# Fitting a nanobody to a DUF2384 domain-containing protein

The target is a DUF2384 domain-containing protein from Stappiaceae, shown here as what may be a single domain.

Target sequence: MTTSQADSDLFWNHVRAVGRRLEAHFRPEKSMEWVCTPHPELGNRAPAALVAQGRVELVLELIDKMDERS

Starting nanobody: QVQLVESGGGLVQAGGSLRLSCVVSGSVPSNTISGWYRQAPGKQRELVAAIIGSTAAEYVDSVKGRFTISKDNAKKTVYLQMNSLKPEDTADYFCNLRTMSGYAFDVWGQGTQVTVSS

Here is the predicted structure of the unmutated complex.
């Protein structure tokens, strides 16, 4: 895989990692709503914005906290 | 069945602008992510832009500040506004839809050629 191909796959892989983790909590339509909604623990940023900025680890960490609370 | 039809490509002078459209027919899953890819002759297809929801966009570095991805859900259309075009932007541009969490839905258009002359 070339460098530019790897960069493209990295974004997609990050999106999919978030989506798969959310399947334990939400139906598809609710998952999209969740990633597009600002969250106080993310400084009122939407999870989708963080994924687009390459900050997917913050989003995954938040989802892990949801697992602990459920 | 879902189909994607791209339009808006063509020949344009360097520094010019084009707006690509991708019209989506059929029903798509609610967790669908929209993207634009491009492929220049002899090169691999690369992600140009993707949008999560309506506002969270990611771009390849070489187009940041020049290209904007957007969508109009009422028209079922995904757009790529391309400004300050350069000859290295010359490629076939492809619209792509994929689900956020699964591989079962991954649809491509036929492409629209963009040629930027110096």
């Amino acid at each position: 895989m070339t460098t530019s191909q790897a960069d493209s796959d990295l974004f997609w892989n990050h999106v999919r990692a978030v989506g798969r983790r959310l399947e334990a909590h939400f139906r598809p339509e609710k998952s999209m709503e969740w990633v597009c909604t600002p969250h106080p623990e993310l400084g009122n940023r939407a999870p989708a914005a963080l994924v687009a900025q390459g900050r997917v680890e913050l989003v995954l960490e938040l989802i892990d906290k949801m697992d602990e609370r459920s | 069945q879902v189909q994607l039809v791209e339009s808006g490509g063509g020949l344009v002078q360097a520094g010019g602008s084009l707006r690509l459209s991708c019209v989506v027919s059929g029903s798509v899953p609610s967790n669908t992510i929209s993207g634009w890819y491009r492929q220049a002759p002899g090169k691999q297809r690369e992600l140009v832009a993707a949008i999560i929801g309506s506002t969270a966009a990611e771009y390849v570095d070489s187009v940041k500040g020049r290209f904007t991805i957007s969508k109009d859900n009422a028209k079922k259309t995904v757009y790529l506004q391309m400004n300050s075009l350069k000859p290295e932007d010359t490629a076939d541009y492809f619209c792509n839809l994929r689900t956020m969490s699964g591989y079962a839905f991954d649809v491509w258009g036929q492409g629209t050629q963009v040629t930027v002359s110096s």

Structures and outcomes alike are computed, not measured: each effect on binding was predicted by scoring an interface that a model had generated. Residues are numbered sequentially along each chain.

## CDR1 and CDR3 across the target's helices

Step 1 swaps N31→R in CDR1. The variant behaves, in the predictions, as a badly compromised binder, so the starting design stays the current lead. The binder's N31 packs on the target's P28. With R31 the model cannot place the complex confidently, so there are no new contacts to read. Arginine's length and charge probably suit the surface beside nonpolar P28 less well than the smaller, neutral asparagine.

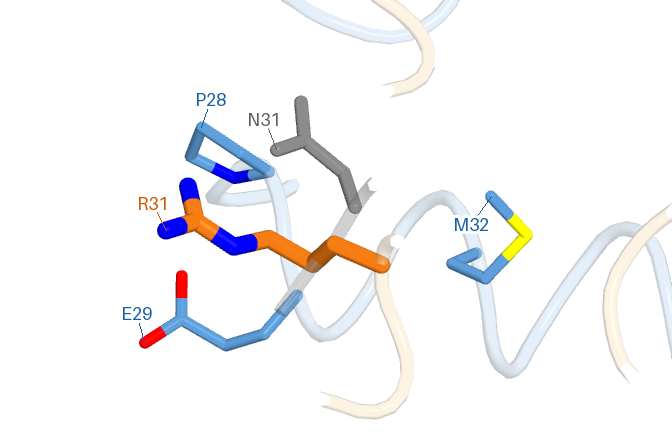
Close-up of N31→R, with the old side chain in gray, the new one in orange and the target's P28, E29 and M32 in blue. These views use one predicted model apiece and draw its polar contacts as dashes; the text counts only contacts that most of the models share.

Step 2 combines N31→L + R98→M + M100→I, one swap in CDR1 and two in CDR3. In this model, the trio appears to leave the binder much worse at binding the target, and the current lead is kept. Before the change, N31 packs on P28, R98 on W12, and M100 on V15, G19, S31 and V35. Afterwards the model again finds no pose it trusts. The contacts therefore explain nothing, and no single swap can be blamed.

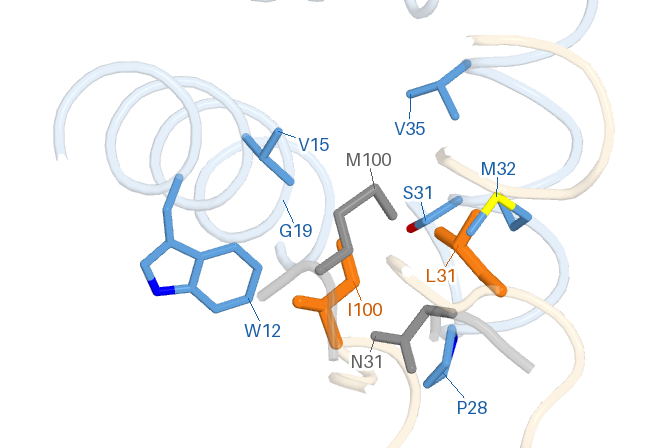
Close-up of M100→I and N31→L, laid onto the earlier design's pose, with target residues W12, V15, G19, P28, S31, M32 and V35.

Step 3 combines G53→A in CDR2 with S101→T + Y103→L in CDR3. Target binding is predicted to diminish, and none of the three is kept. A53 packs on M32, which G53 only approached. T101 packs on G19 and R20 but loses S101's hydrogen bond to E23, while L103 gives up Y103's hydrogen bond to R16 and finds no steady partner. Elsewhere, S30 loses its hydrogen bond to the backbone of E29, and I52 its packing on V51. The lost polar contacts may outweigh the new packing, though the swaps cannot be judged separately.

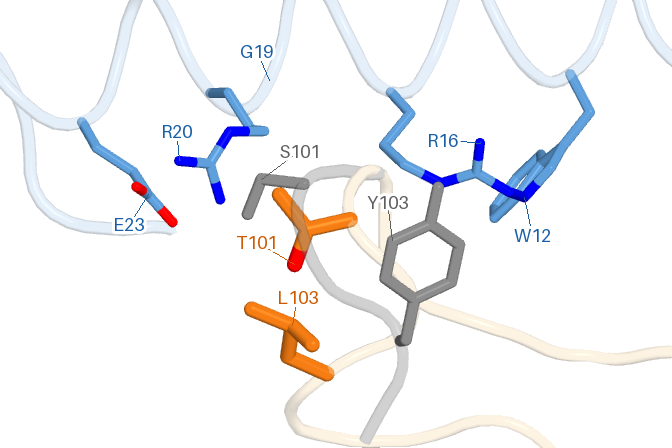
Close-up of S101→T and Y103→L, with target residues W12, R16, G19, R20 and E23.

Step 4 swaps Y103→D in CDR3. If it is applied to the binder, binding is predicted to stay flat, and the current lead does not change. Y103 hydrogen-bonds to R16 and packs on it; D103 instead forms a salt bridge with R20, as its negative charge allows. Meanwhile S101 no longer packs on G19 or E23. Gain and loss may roughly cancel.

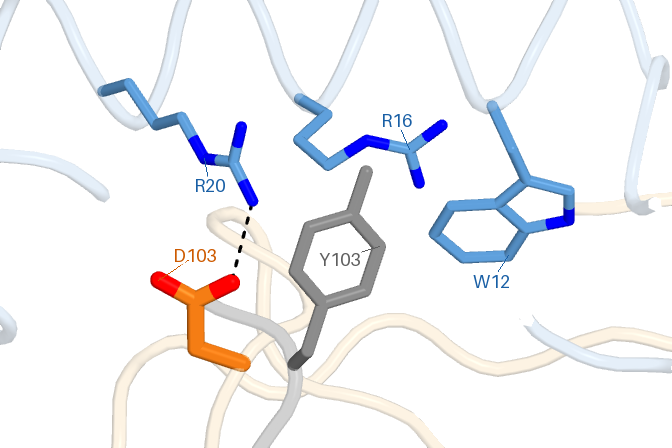
Close-up of Y103→D, with target residues W12, R16 and R20.

## CDR1 at W12 and CDR3 at E23

Step 5 swaps I33→V in CDR1. The change is predicted to make the binder bind the target better, and V33 is carried into the new current lead. I33 packs on V15, whereas V33 packs on W12. Not everything improves: R98 now lies close to the like-charged R16, S101 stops packing on G19, and Y103 loses its hydrogen bond to R16. The slightly smaller valine may fit better beside W12, but the contacts alone do not account for the gain.

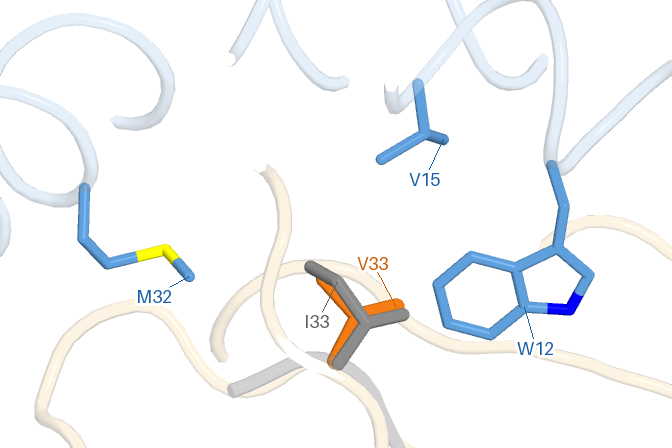
Close-up of I33→V, with target residues W12, V15 and M32.

Step 6 swaps V33→D at the same position. Its effect on target engagement is predicted to be a large reduction relative to the current lead, which keeps V33. The model has no trustworthy placement for this variant. A charged aspartate is probably a poor replacement for a nonpolar side chain that packs on aromatic W12.

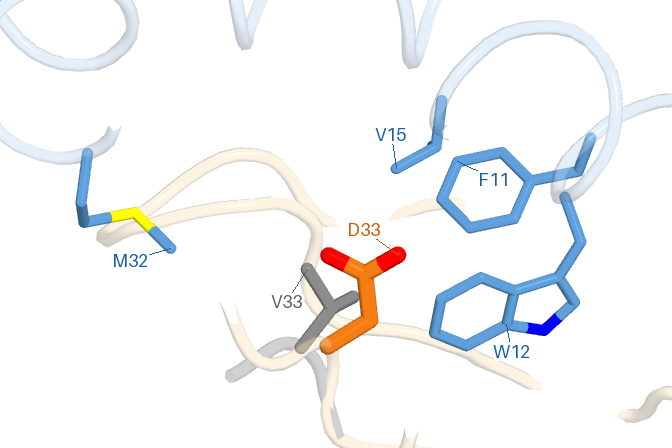
Close-up of V33→D, laid onto the earlier design's pose, with target residues F11, W12, V15 and M32.

Step 7 swaps Y103→F in CDR3. The variant behaves as a binder predicted to be equivalent to the current lead, which is left unchanged. In that lead, Y103 hydrogen-bonds to E23 and packs on it. Phenylalanine lacks the hydroxyl group, and F103 settles against no target residue. Since the prediction hardly moves, the tyrosine's contact with E23 probably contributes little.

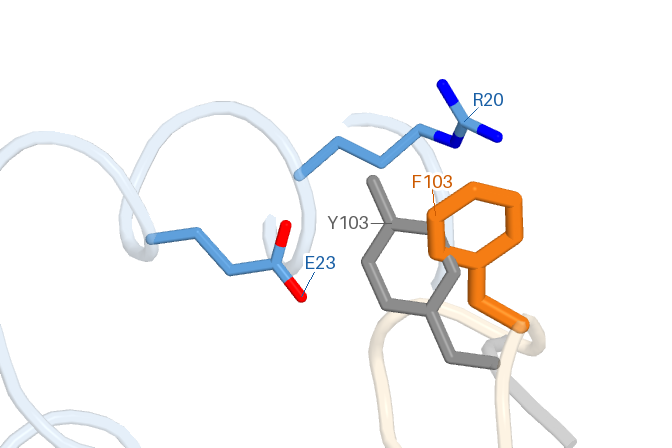
Close-up of Y103→F, with target residues R20 and E23.

Step 8 swaps V33→A in CDR1. In this model, the swap appears to leave the binder worse at binding the target, so V33 remains. A33 still packs on W12, but with a smaller side chain, which probably covers less of the tryptophan. Nearby, I52 trades V51 for V15, and S101 gains packing on G19 and R20 but loses its backbone hydrogen bond to R20.

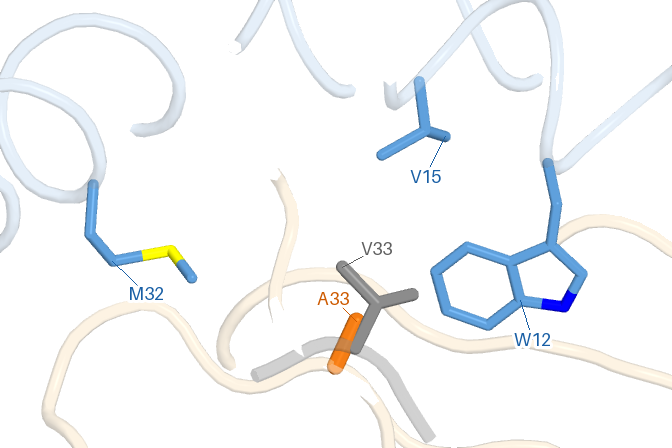
Close-up of V33→A, with target residues W12, V15 and M32.

## CDR2 at A48 and CDR3 from W12 to M32

Step 9 combines A56→N in CDR2 with G102→S + Y103→V in CDR3. Target binding is predicted to be preserved, and the current lead stands. N56 packs on A49 as well as A48, the one residue A56 touches. S102 hydrogen-bonds to E23 through both backbone and side chain, but S101 loses its own hydrogen bonds to R20 and E23, and V103 holds no steady contact. The polar contacts seem to be exchanged more than increased.

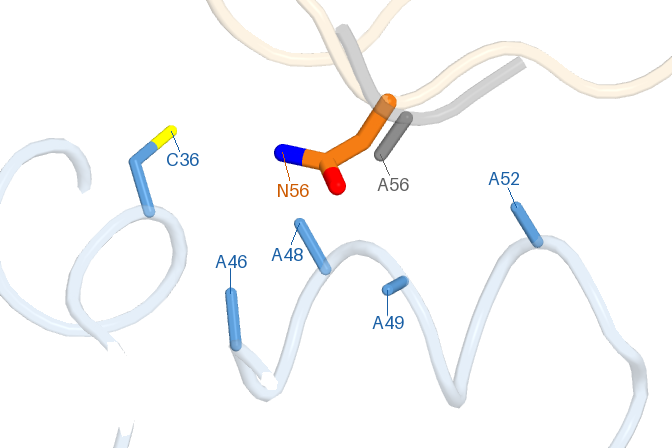
Close-up of A56→N, with target residues C36, A46, A48, A49 and A52.

Step 10 combines M100→L + S101→T + Y103→G, all in CDR3. If the three are applied to the binder, binding is predicted to go up, and all of them enter the new current lead. M100 packs on V15, S31 and V35; L100 packs on S31 and M32. T101 packs on G19, R20 and E23, where S101 relied on hydrogen bonds to R20 and E23. G103 gives up the tyrosine's contacts with E23, and N31 now reaches M32 as well as P28. Added packing may help, but the swaps came together and none can claim the gain.

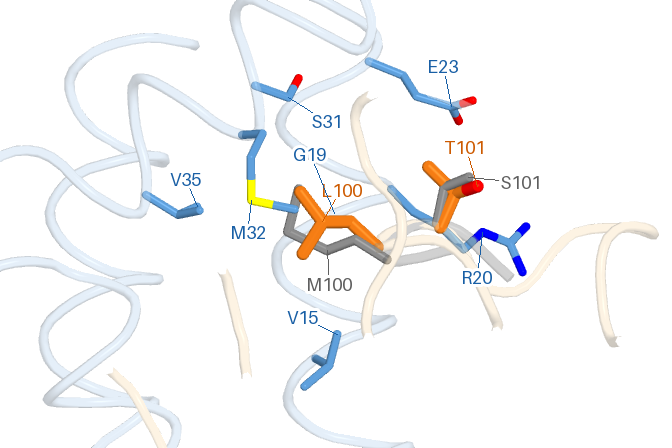
Close-up of M100→L and S101→T, with target residues V15, G19, R20, E23, S31, M32 and V35.

Step 11 combines R98→I + L100→A + T101→Y, again in CDR3. Together they are predicted to make the binder bind the target much worse, and none is kept. R98 packs on W12 despite lying near like-charged R16, L100 packs on S31 and M32, and T101 on G19, R20 and E23. All three anchors change at once and the model loses its confident placement, so the cause cannot be narrowed down.

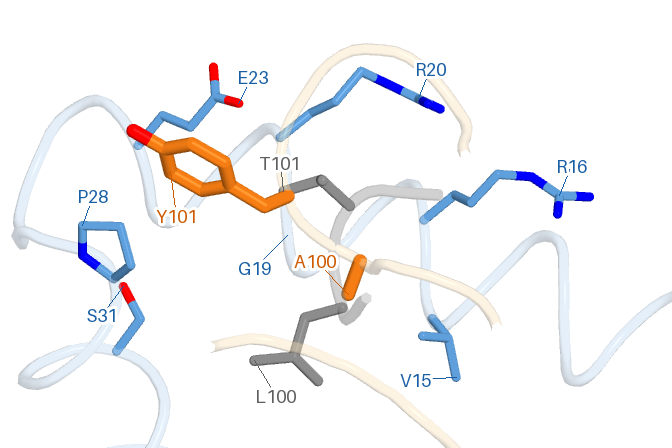
Close-up of T101→Y and L100→A, with target residues V15, R16, G19, R20, E23, P28 and S31.

## CDR1 at P28 and CDR2 at F11 and M32

Step 12 swaps N31→V in CDR1. Its effect on target engagement is predicted to be strongly reduced relative to the current lead, which retains N31. V31 still packs on P28 and M32, but the neighboring S30 loses its hydrogen bond to the backbone of E29. Losing asparagine's polarity may matter here, though these contacts do not fully explain so large a drop.

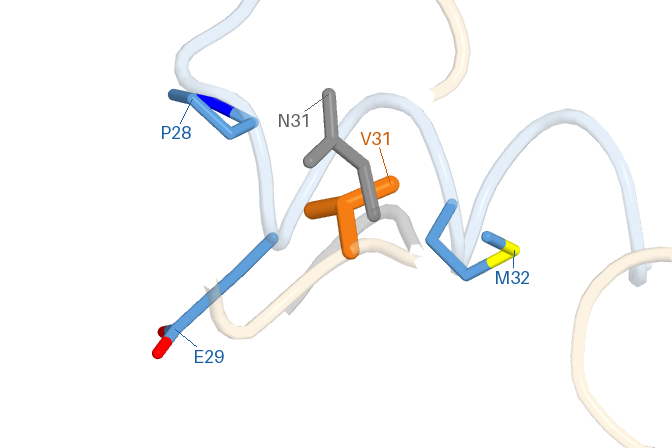
Close-up of N31→V, with target residues P28, E29 and M32.

Step 13 swaps E58→Y in CDR2. The variant behaves as an improved binder in the predictions, and Y58 joins the new current lead. Both side chains pack on the same target residues, F11 and A52. The likely difference is in the kind of contact: tyrosine offers an aromatic ring to F11, where glutamate brings a charge.

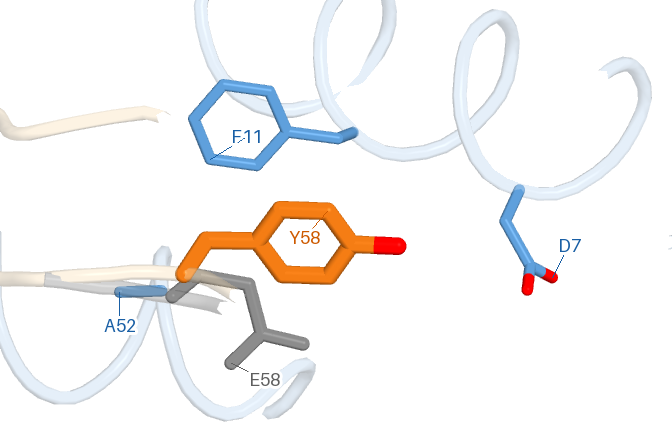
Close-up of E58→Y, with target residues D7, F11 and A52.

Step 14 swaps G53→W in CDR2. In this model, the swap appears to leave the binder much worse at binding the target, and G53 stays. Glycine has no side chain and only skirts M32 and C36. The model cannot settle a pose with W53, probably because there is little room for so large a side chain.

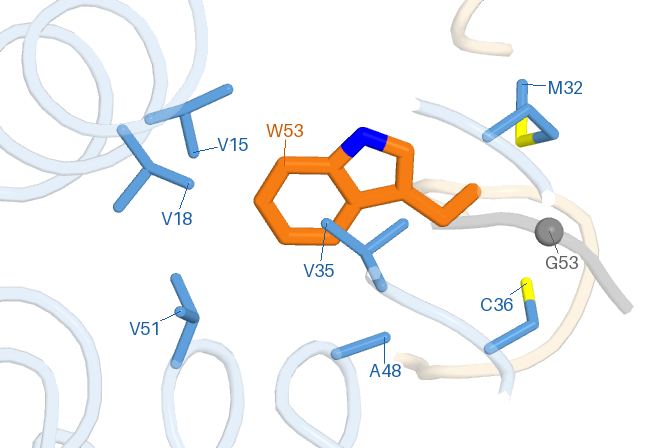
Close-up of G53→W, with target residues V15, V18, M32, V35, C36, A48 and V51.

## CDR3 at M32 and R20

Step 15 swaps L100→V. Target binding is predicted to diminish sharply, and L100 is retained. Leucine packs on S31 and M32, while V100 packs on V15 and G19 instead. The shorter valine probably cannot fill the same space.

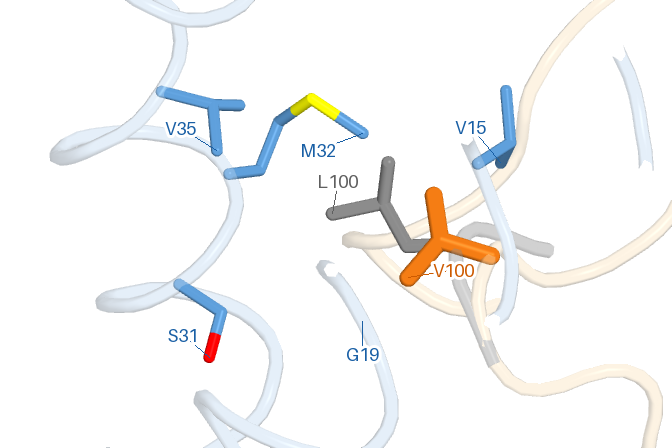
Close-up of L100→V, with target residues V15, G19, S31, M32 and V35.

Step 16 swaps G102→W. If it is applied to the binder, binding is predicted to go down, so the current lead keeps G102. The glycine only grazes R16 and R20, and W102 does no more than graze R16 and E23. T101 also loses its backbone hydrogen bond to R20. The added bulk seems to bring disturbance without a firm new contact.

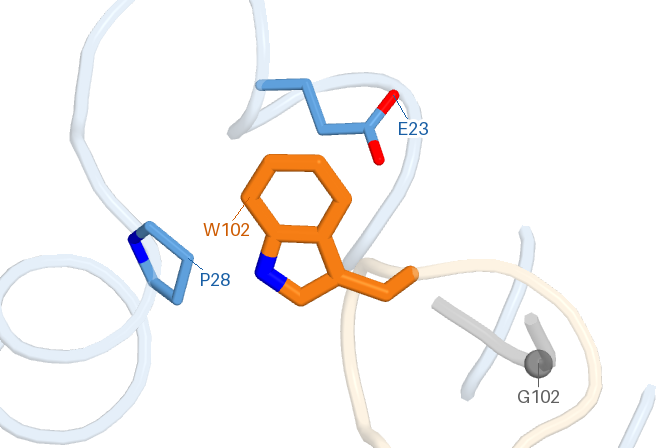
Close-up of G102→W, with the old binder laid onto the new pose and target residues E23 and P28.

## The best design

The overall best is the lead from step 13, which carries I33→V, M100→L, S101→T, Y103→G and E58→Y. It is predicted to bind far better than the starting design, with a confidently modelled interface.

Final nanobody: QVQLVESGGGLVQAGGSLRLSCVVSGSVPSNTVSGWYRQAPGKQRELVAAIIGSTAAYYVDSVKGRFTISKDNAKKTVYLQMNSLKPEDTADYFCNLRTLTGGAFDVWGQGTQVTVSS

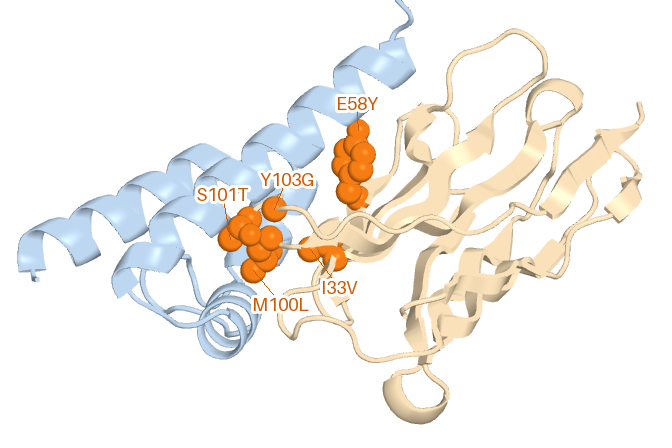
The whole final complex, with the target in pale blue, the binder in pale orange and the side chains that differ from the start as orange spheres.

## What this target wants from a binder

The predictions favor a nonpolar side chain of moderate size at position 33, against the target's W12: valine does better than isoleucine or alanine, and aspartate fares very badly. At 58, an aromatic tyrosine suits F11 and A52 better than a charged glutamate. Position 31 is best left as asparagine beside P28 and M32, since arginine and valine each cost a great deal alone.

In CDR3, leucine at 100 is favored over valine for packing on S31 and M32, though its advantage over methionine was seen only alongside other swaps. Threonine at 101, near G19, R20 and E23, appears in both a weaker and a stronger trio, so its own value remains open. R98 packs on W12 and is worth keeping, but its replacements were never tested alone. Position 103 is tolerant: phenylalanine and aspartate each leave the prediction level, and glycine sits in the best design.

Above all, avoid tryptophan at 53 and 102, where glycine lies close to the target, and avoid a negative charge against W12.